The binder covers a largely helical patch on a DUF1652 domain-containing protein from an unclassified Pseudomonas. Two helical stretches and nearby loops present mostly nonpolar side chains, along with a histidine and some charged residues. The binder is a helical minibinder of 74 residues.

Target sequence: MLLSHADLRHIMETAFVPSLCKCTITADGLMSLELSHPRTQAEEFSLSGIPVAQLDTGRAIASLVLGIREEVRLRQVARPLRAMHQA

Starting binder: MSILMRVFRLLERIKRLIERAGDKNRPIHEKALELMDRVWETMAESEYDIDVASLEAFEEEAEELEEEFEEEED

Folding the sequences together gives this model.
């Protein structure tokens, strides 16, 4: 596959809309993702050290994207403890 | 242009539609989110790349949704 780091970064930034995604890729080919809420900018997810060499097919990229979406869902389900009603 | 690059251009079209519709047109916003999910799911299920017929169908769906949004916006 012939994706540049710039192409891959753009893809990641597109993949998680409406969440904001900040994607960086080091010269060594390690990718970091930070997802945040589009209105509040509260952090939703972060992961670093992803070897972009493993993202050499559309299937590999899509599998990563769907896995991250599932992880974000699971974290949101696990977070309701802060919403323990303080009335 | 490669199949993969066509998919990424399609995803960018859908992203822009999601952003434009936002809260202003909830039905279009939801349909665009569903379309994006289906594109990603189809890519994840494809052994190589998404096939061309599937990609063309998604591109048509995106165009139809953009047209619907534009009609409702004016």

All structures and binding changes described here are computed, not measured in the lab. Each round makes one or two swaps in the parent sequence, the best design so far. Residues belong to the binder unless assigned to the target.

Round 1 tries D37Q, and the predicted binding verdict is favorable. On helix 2, D37 forms a salt bridge with target R69, whereas the longer, neutral glutamine makes a hydrogen bond, perhaps with better geometry. The gain comes even though D23 also loses its salt bridge to target R39. D37Q enters the parent sequence.

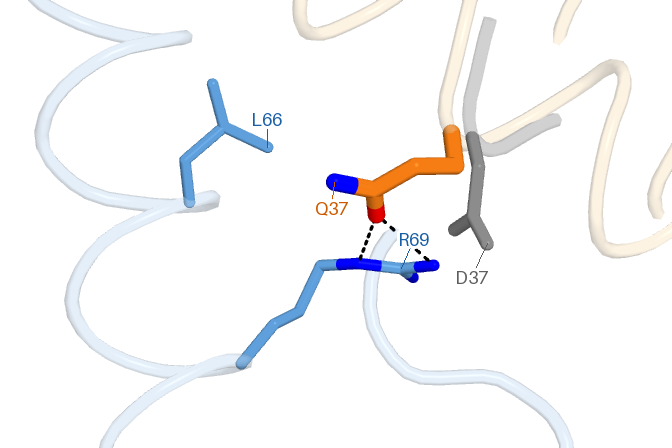
D37Q beside target L66 and R69, with the old side chain gray, the new one orange and target residues blue. Here and below, any dashes link polar atoms that lie close in one sampled model; some don't hold up in repeat predictions, and the text doesn't count them.

In round 2, the predicted effect of E12D/R16N on binding, judged against the parent sequence, is a large reduction. On helix 1, E12 hydrogen-bonds to and rests against target H10, while R16 has no steady contact. The variant cannot be placed reliably on the target. Aspartate may be too short to reach the histidine, although R16N could contribute.

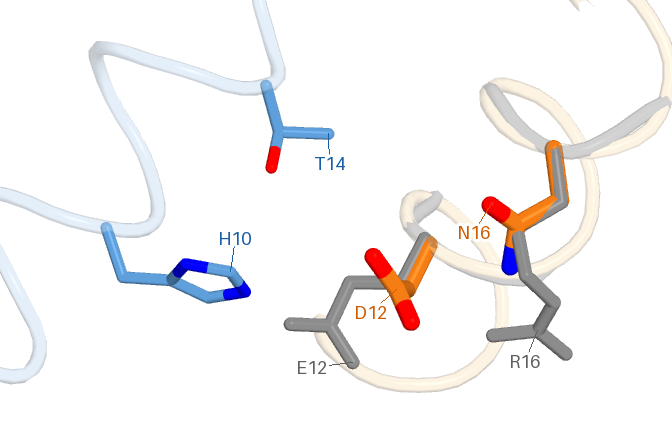
E12D/R16N laid onto the earlier pose, near target H10 and T14.

Round 3 brings A44M/E47D, whose modelled affinity comes out far behind the parent sequence. A44 on helix 2 sits against target A62, and loop residue E47 grazes target R59. The variant has no dependable pose, so contacts cannot say which swap is responsible.

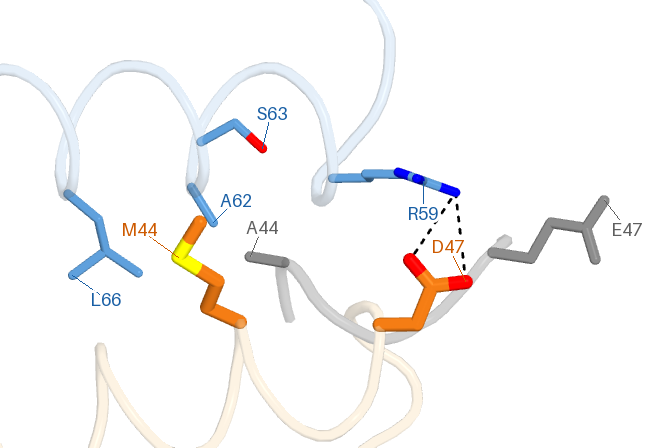
A44M/E47D with target R59, A62, S63 and L66.

Round 4 sets H29Y/M36Q against the parent sequence, and predicted binding is stronger. Both sites lie on helix 2. M36 leans on target V17, whereas Q36 lies against target R69 and hydrogen-bonds to it. Y29 only brushes target P18, where H29 had no steady contact, so the amide is the likelier contributor. Both swaps are kept.

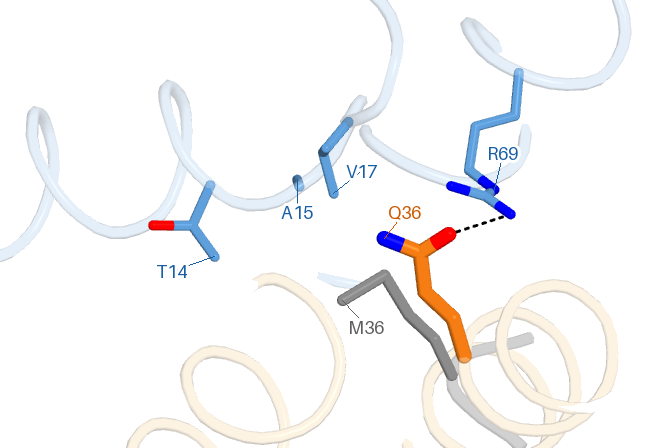
M36Q with target T14, A15, V17 and R69.

In round 5, M43W yields a binder expected to grip the target less firmly than the parent sequence does. Either side chain on helix 2 meets target G58 and A62. Some contacts appear elsewhere, but W40 trades target I61 for I11 and E12 loses its hydrogen bond, suggesting that the bulky ring disturbs the wider fit.

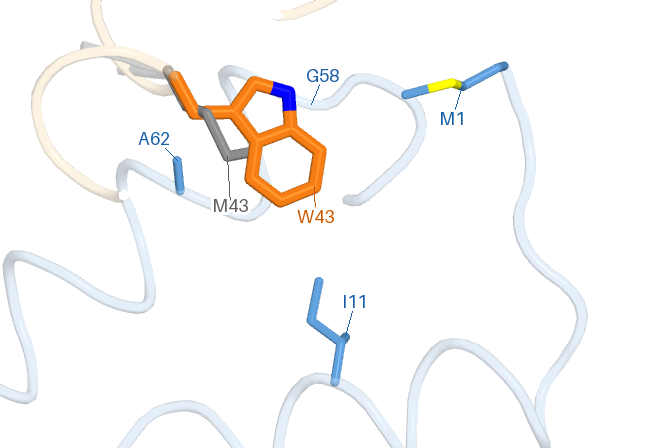
M43W with target M1, I11, G58 and A62.

For F8M/K15I in round 6, the computed verdict is strongly unfavorable. On helix 1, F8 covers target L3 and I11, but M8 meets target T14 instead. Position 15 moves from target T14 and V17 to V17 and P18. The whole pose shifts, breaking the E12 hydrogen bond, which hints that the original pair helps hold this helix in register.

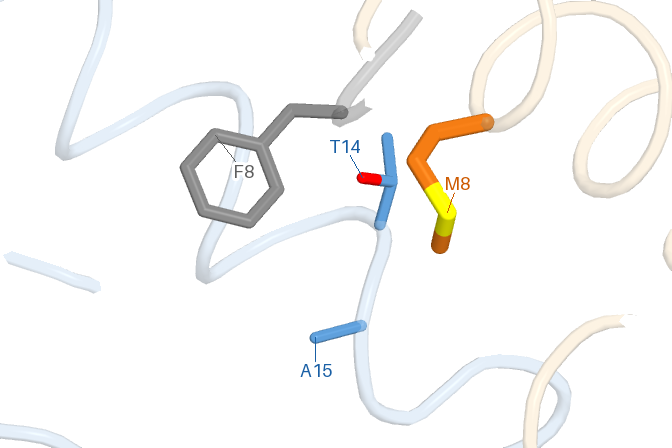
F8M near target T14 and A15, with the old binder laid onto the new pose.

The expected effect of K15Q/A44L in round 7 is a reduction in binding. Q15 keeps the lysine's contacts with target T14 and V17, while position 44 leaves target A62 for S63 and L66. E19, Q36 and M43 each lose some packing, which may explain the decline without isolating either swap.

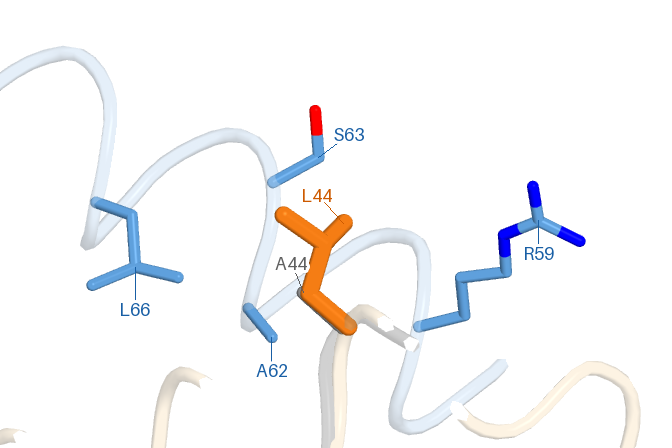
A44L with target R59, A62, S63 and L66.

In round 8, the predicted affinity of K15R/Q36E falls far behind the parent sequence. E36 replaces the glutamine's hydrogen bond and packing at target R69 with a salt bridge. R15 gives up target T14 and bonds to the backbone of target V17, but brings its positive charge close to target R69. Repulsion may outweigh the new bonds.

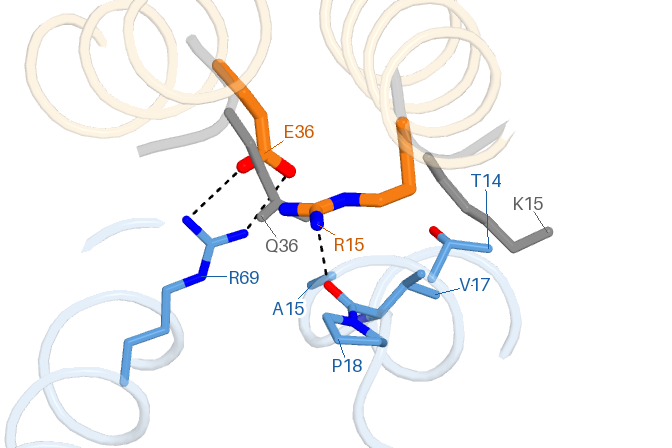
K15R/Q36E with target T14, A15, V17, P18 and R69.

Round 9 compares E12S/I18N with the parent sequence, and modelled binding is much weaker. S12 only skims target H10 and T14, without the glutamate's hydrogen bond. N18 on helix 1 still meets target V17, but offers a polar amide where isoleucine offered hydrocarbon. Either change could be costly, and Q36 also loses its bond to target R69.

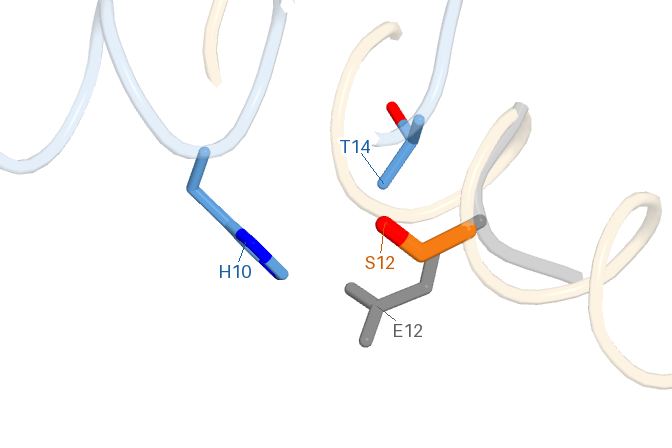
E12S with target H10 and T14.

In round 10, A44F gives a binder predicted to hold on about as firmly as the parent sequence. Phenylalanine exchanges target A62 for R59, S63 and L66, with a backbone hydrogen bond to target R59. A large residue therefore fits, but its broader contact brings no clear benefit, and alanine stays.

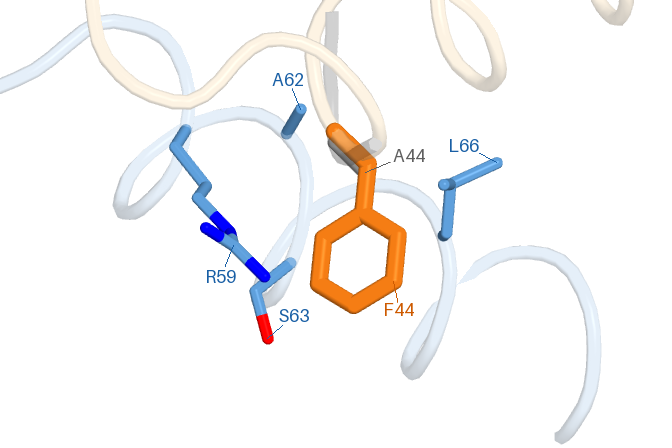
A44F with target R59, A62, S63 and L66.

Round 11 tries L33E/A44T, and the predicted verdict is strongly unfavorable. L33 on helix 2 lightly touches target V17, P18 and R69, and A44 meets target A62. No reliable pose emerges for the variant. A charge in a partly nonpolar setting could be to blame, as could threonine's poor helix propensity.

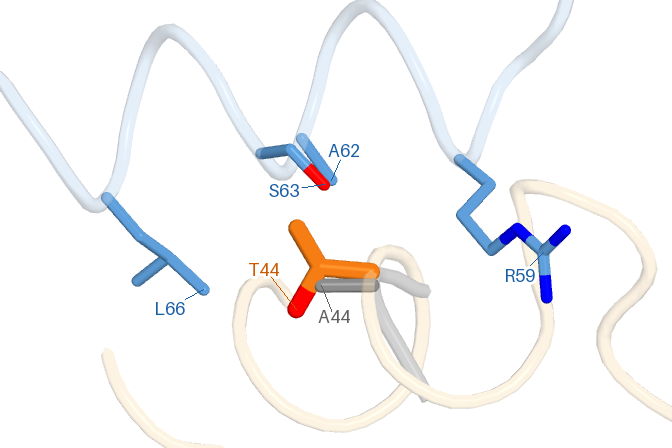
A44T laid onto the earlier pose, near target R59, A62, S63 and L66.

In round 12, the computed effect of F8W is a reduction in binding. Tryptophan retains target L3 and I11 and also reaches target I61, while M43 slips off target A62. The larger ring may gain its extra reach at the expense of the fit nearby.

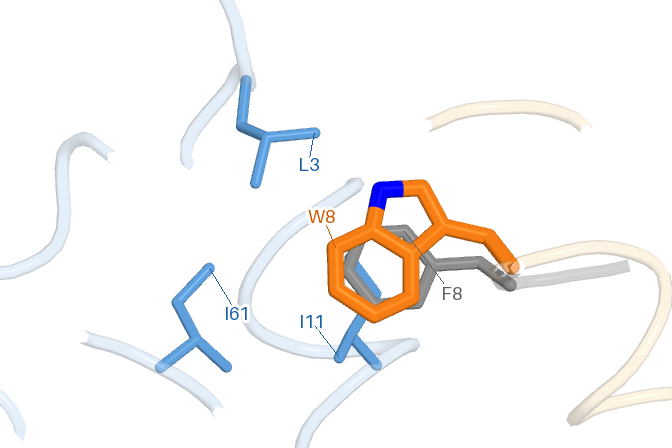
F8W with target L3, I11 and I61.

The expected affinity of M5V/M43Y in round 13 comes out far behind the parent sequence. On helix 1, V5 loses the methionine's faint contact with target L3, while Y43 keeps target G58 and A62. These contacts do not explain so large a drop, though it echoes the earlier result with an aromatic ring at 43.

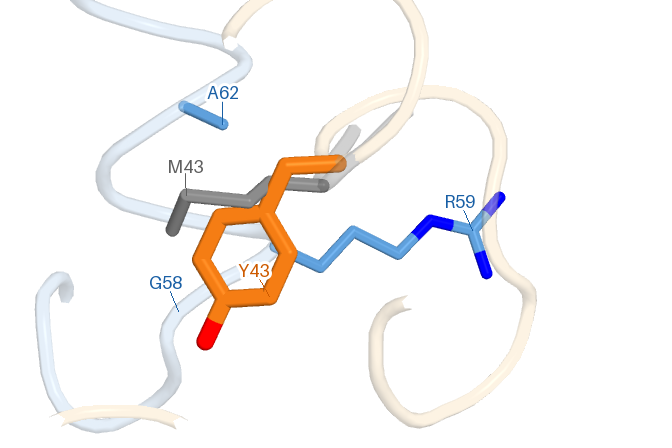
M43Y with target G58, R59 and A62.

Round 14 sets Y29R/S46L against the parent sequence, and predicted binding is weaker. R29 loses the tyrosine's light touch on target P18, and loop position 46 grazes target R59 with either side chain. M43 loses target A62, but the cause of the decline remains unclear.

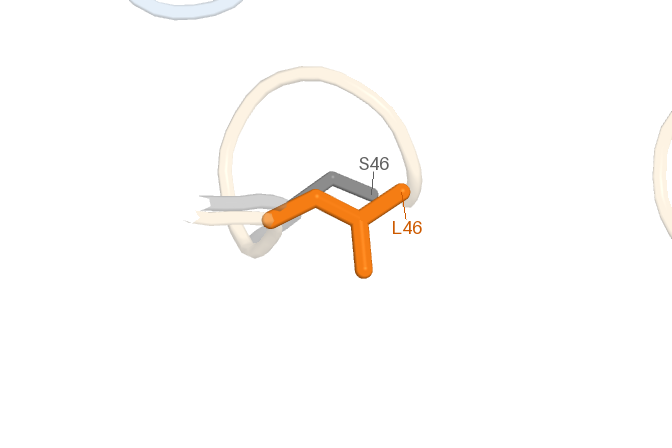
S46L, with no target residue close enough to draw.

In round 15, A44S yields a binder expected to grip about as firmly as the parent sequence. Serine is small enough to sit against target A62 as alanine does, and its hydroxyl finds no partner on the target. The swap is not kept.

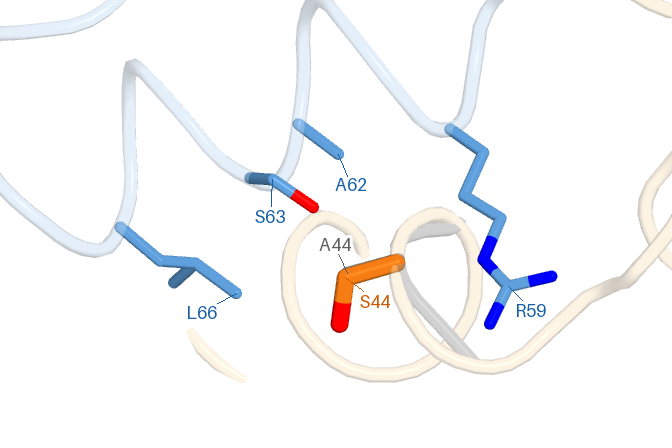
A44S with target R59, A62, S63 and L66.

For L4S in round 16, the modelled verdict is unfavorable. L4 on helix 1 only brushes target G58, and serine makes no steady contact. F8 also loses target L3, so the leucine may matter by supporting its neighbor's packing.

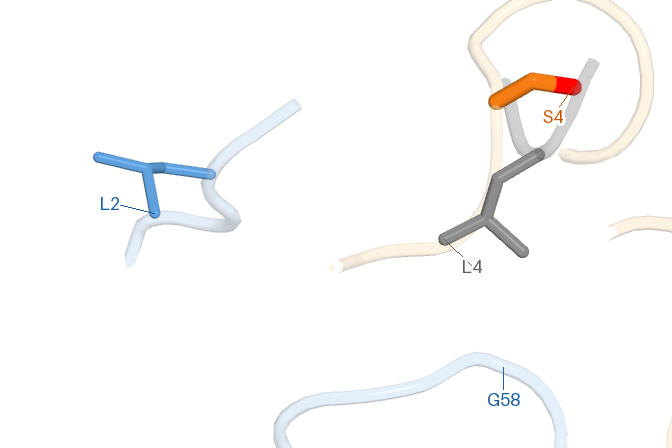
L4S with target L2 and G58.

In round 17, the predicted effect of E41Q on binding is neutral. Both side chains lie against target L66 from helix 2, which suggests that their shared hydrocarbon stem matters more than charge. E41 stays.

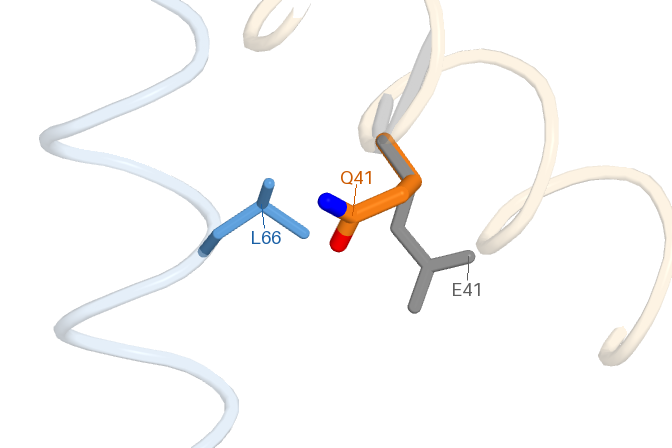
E41Q with target L66.

Round 18 brings K15A/E19R, whose computed affinity comes out ahead of the parent sequence. Both helix 1 positions keep contact with target V17, although position 15 lets go of target T14. I18 now reaches target P18, and Q36 bonds to the backbone of target V17. The small alanine may let the target loop settle closer, but R19 could share the credit. Both swaps are kept.

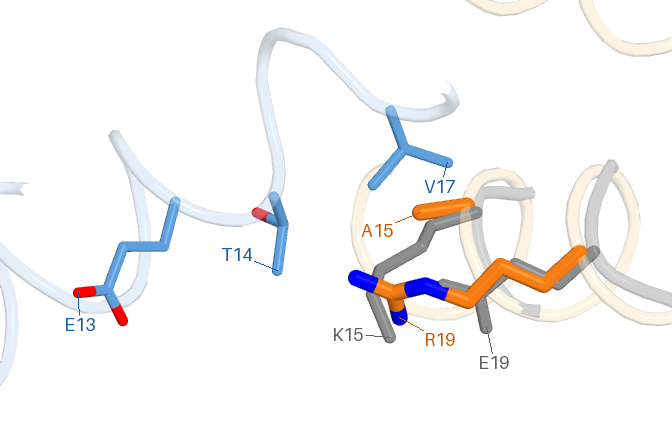
K15A/E19R with target E13, T14 and V17.

Round 19 compares M43I/E45A with the new parent sequence, and predicted binding is about equivalent. Isoleucine keeps the methionine's contact with target G58 and adds target A62, while position 45 on helix 2 has no steady contact either way. Neither swap is kept.

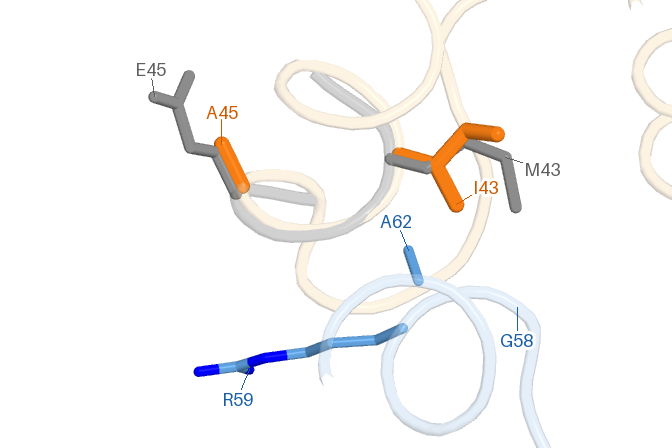
M43I/E45A with target G58, R59 and A62.

The best design overall carries K15A/E19R/H29Y/M36Q/D37Q. It is predicted to bind far better than the starting binder, with a confidently modelled interface.

Final binder: MSILMRVFRLLERIARLIRRAGDKNRPIYEKALELQQRVWETMAESEYDIDVASLEAFEEEAEELEEEFEEEED

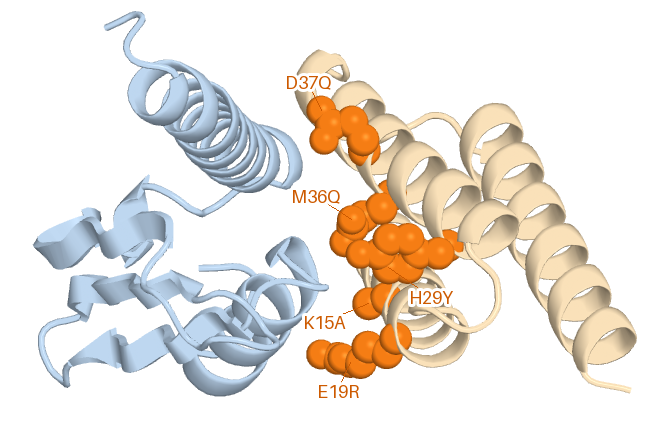
The final complex, with the target pale blue, the binder pale orange and changed side chains as orange spheres.

The predictions favor a nonpolar center with polar bonds around it. W40, never itself varied, lies against target A15, I61, A62, V65 and L66. Phenylalanine suits position 8, over target I11, and I18 covers target V17 and P18, with the binder's A15 and R19 favored as a pair beside it. The preferred polar residues are glutamate at 12, long enough to reach target H10, and neutral glutamines at 36 and 37 around target R69.

Positions 41 and 44 are more forgiving, with glutamine tolerated at the first and serine or phenylalanine at the second. The predictions argue against tryptophan at 8 or 43 and serine at 4. Less certainly, because the evidence comes from paired swaps, they also disfavor a short side chain at 12, arginine at 15, a polar residue at 18, an acid at 33 or 36, and tyrosine at 43.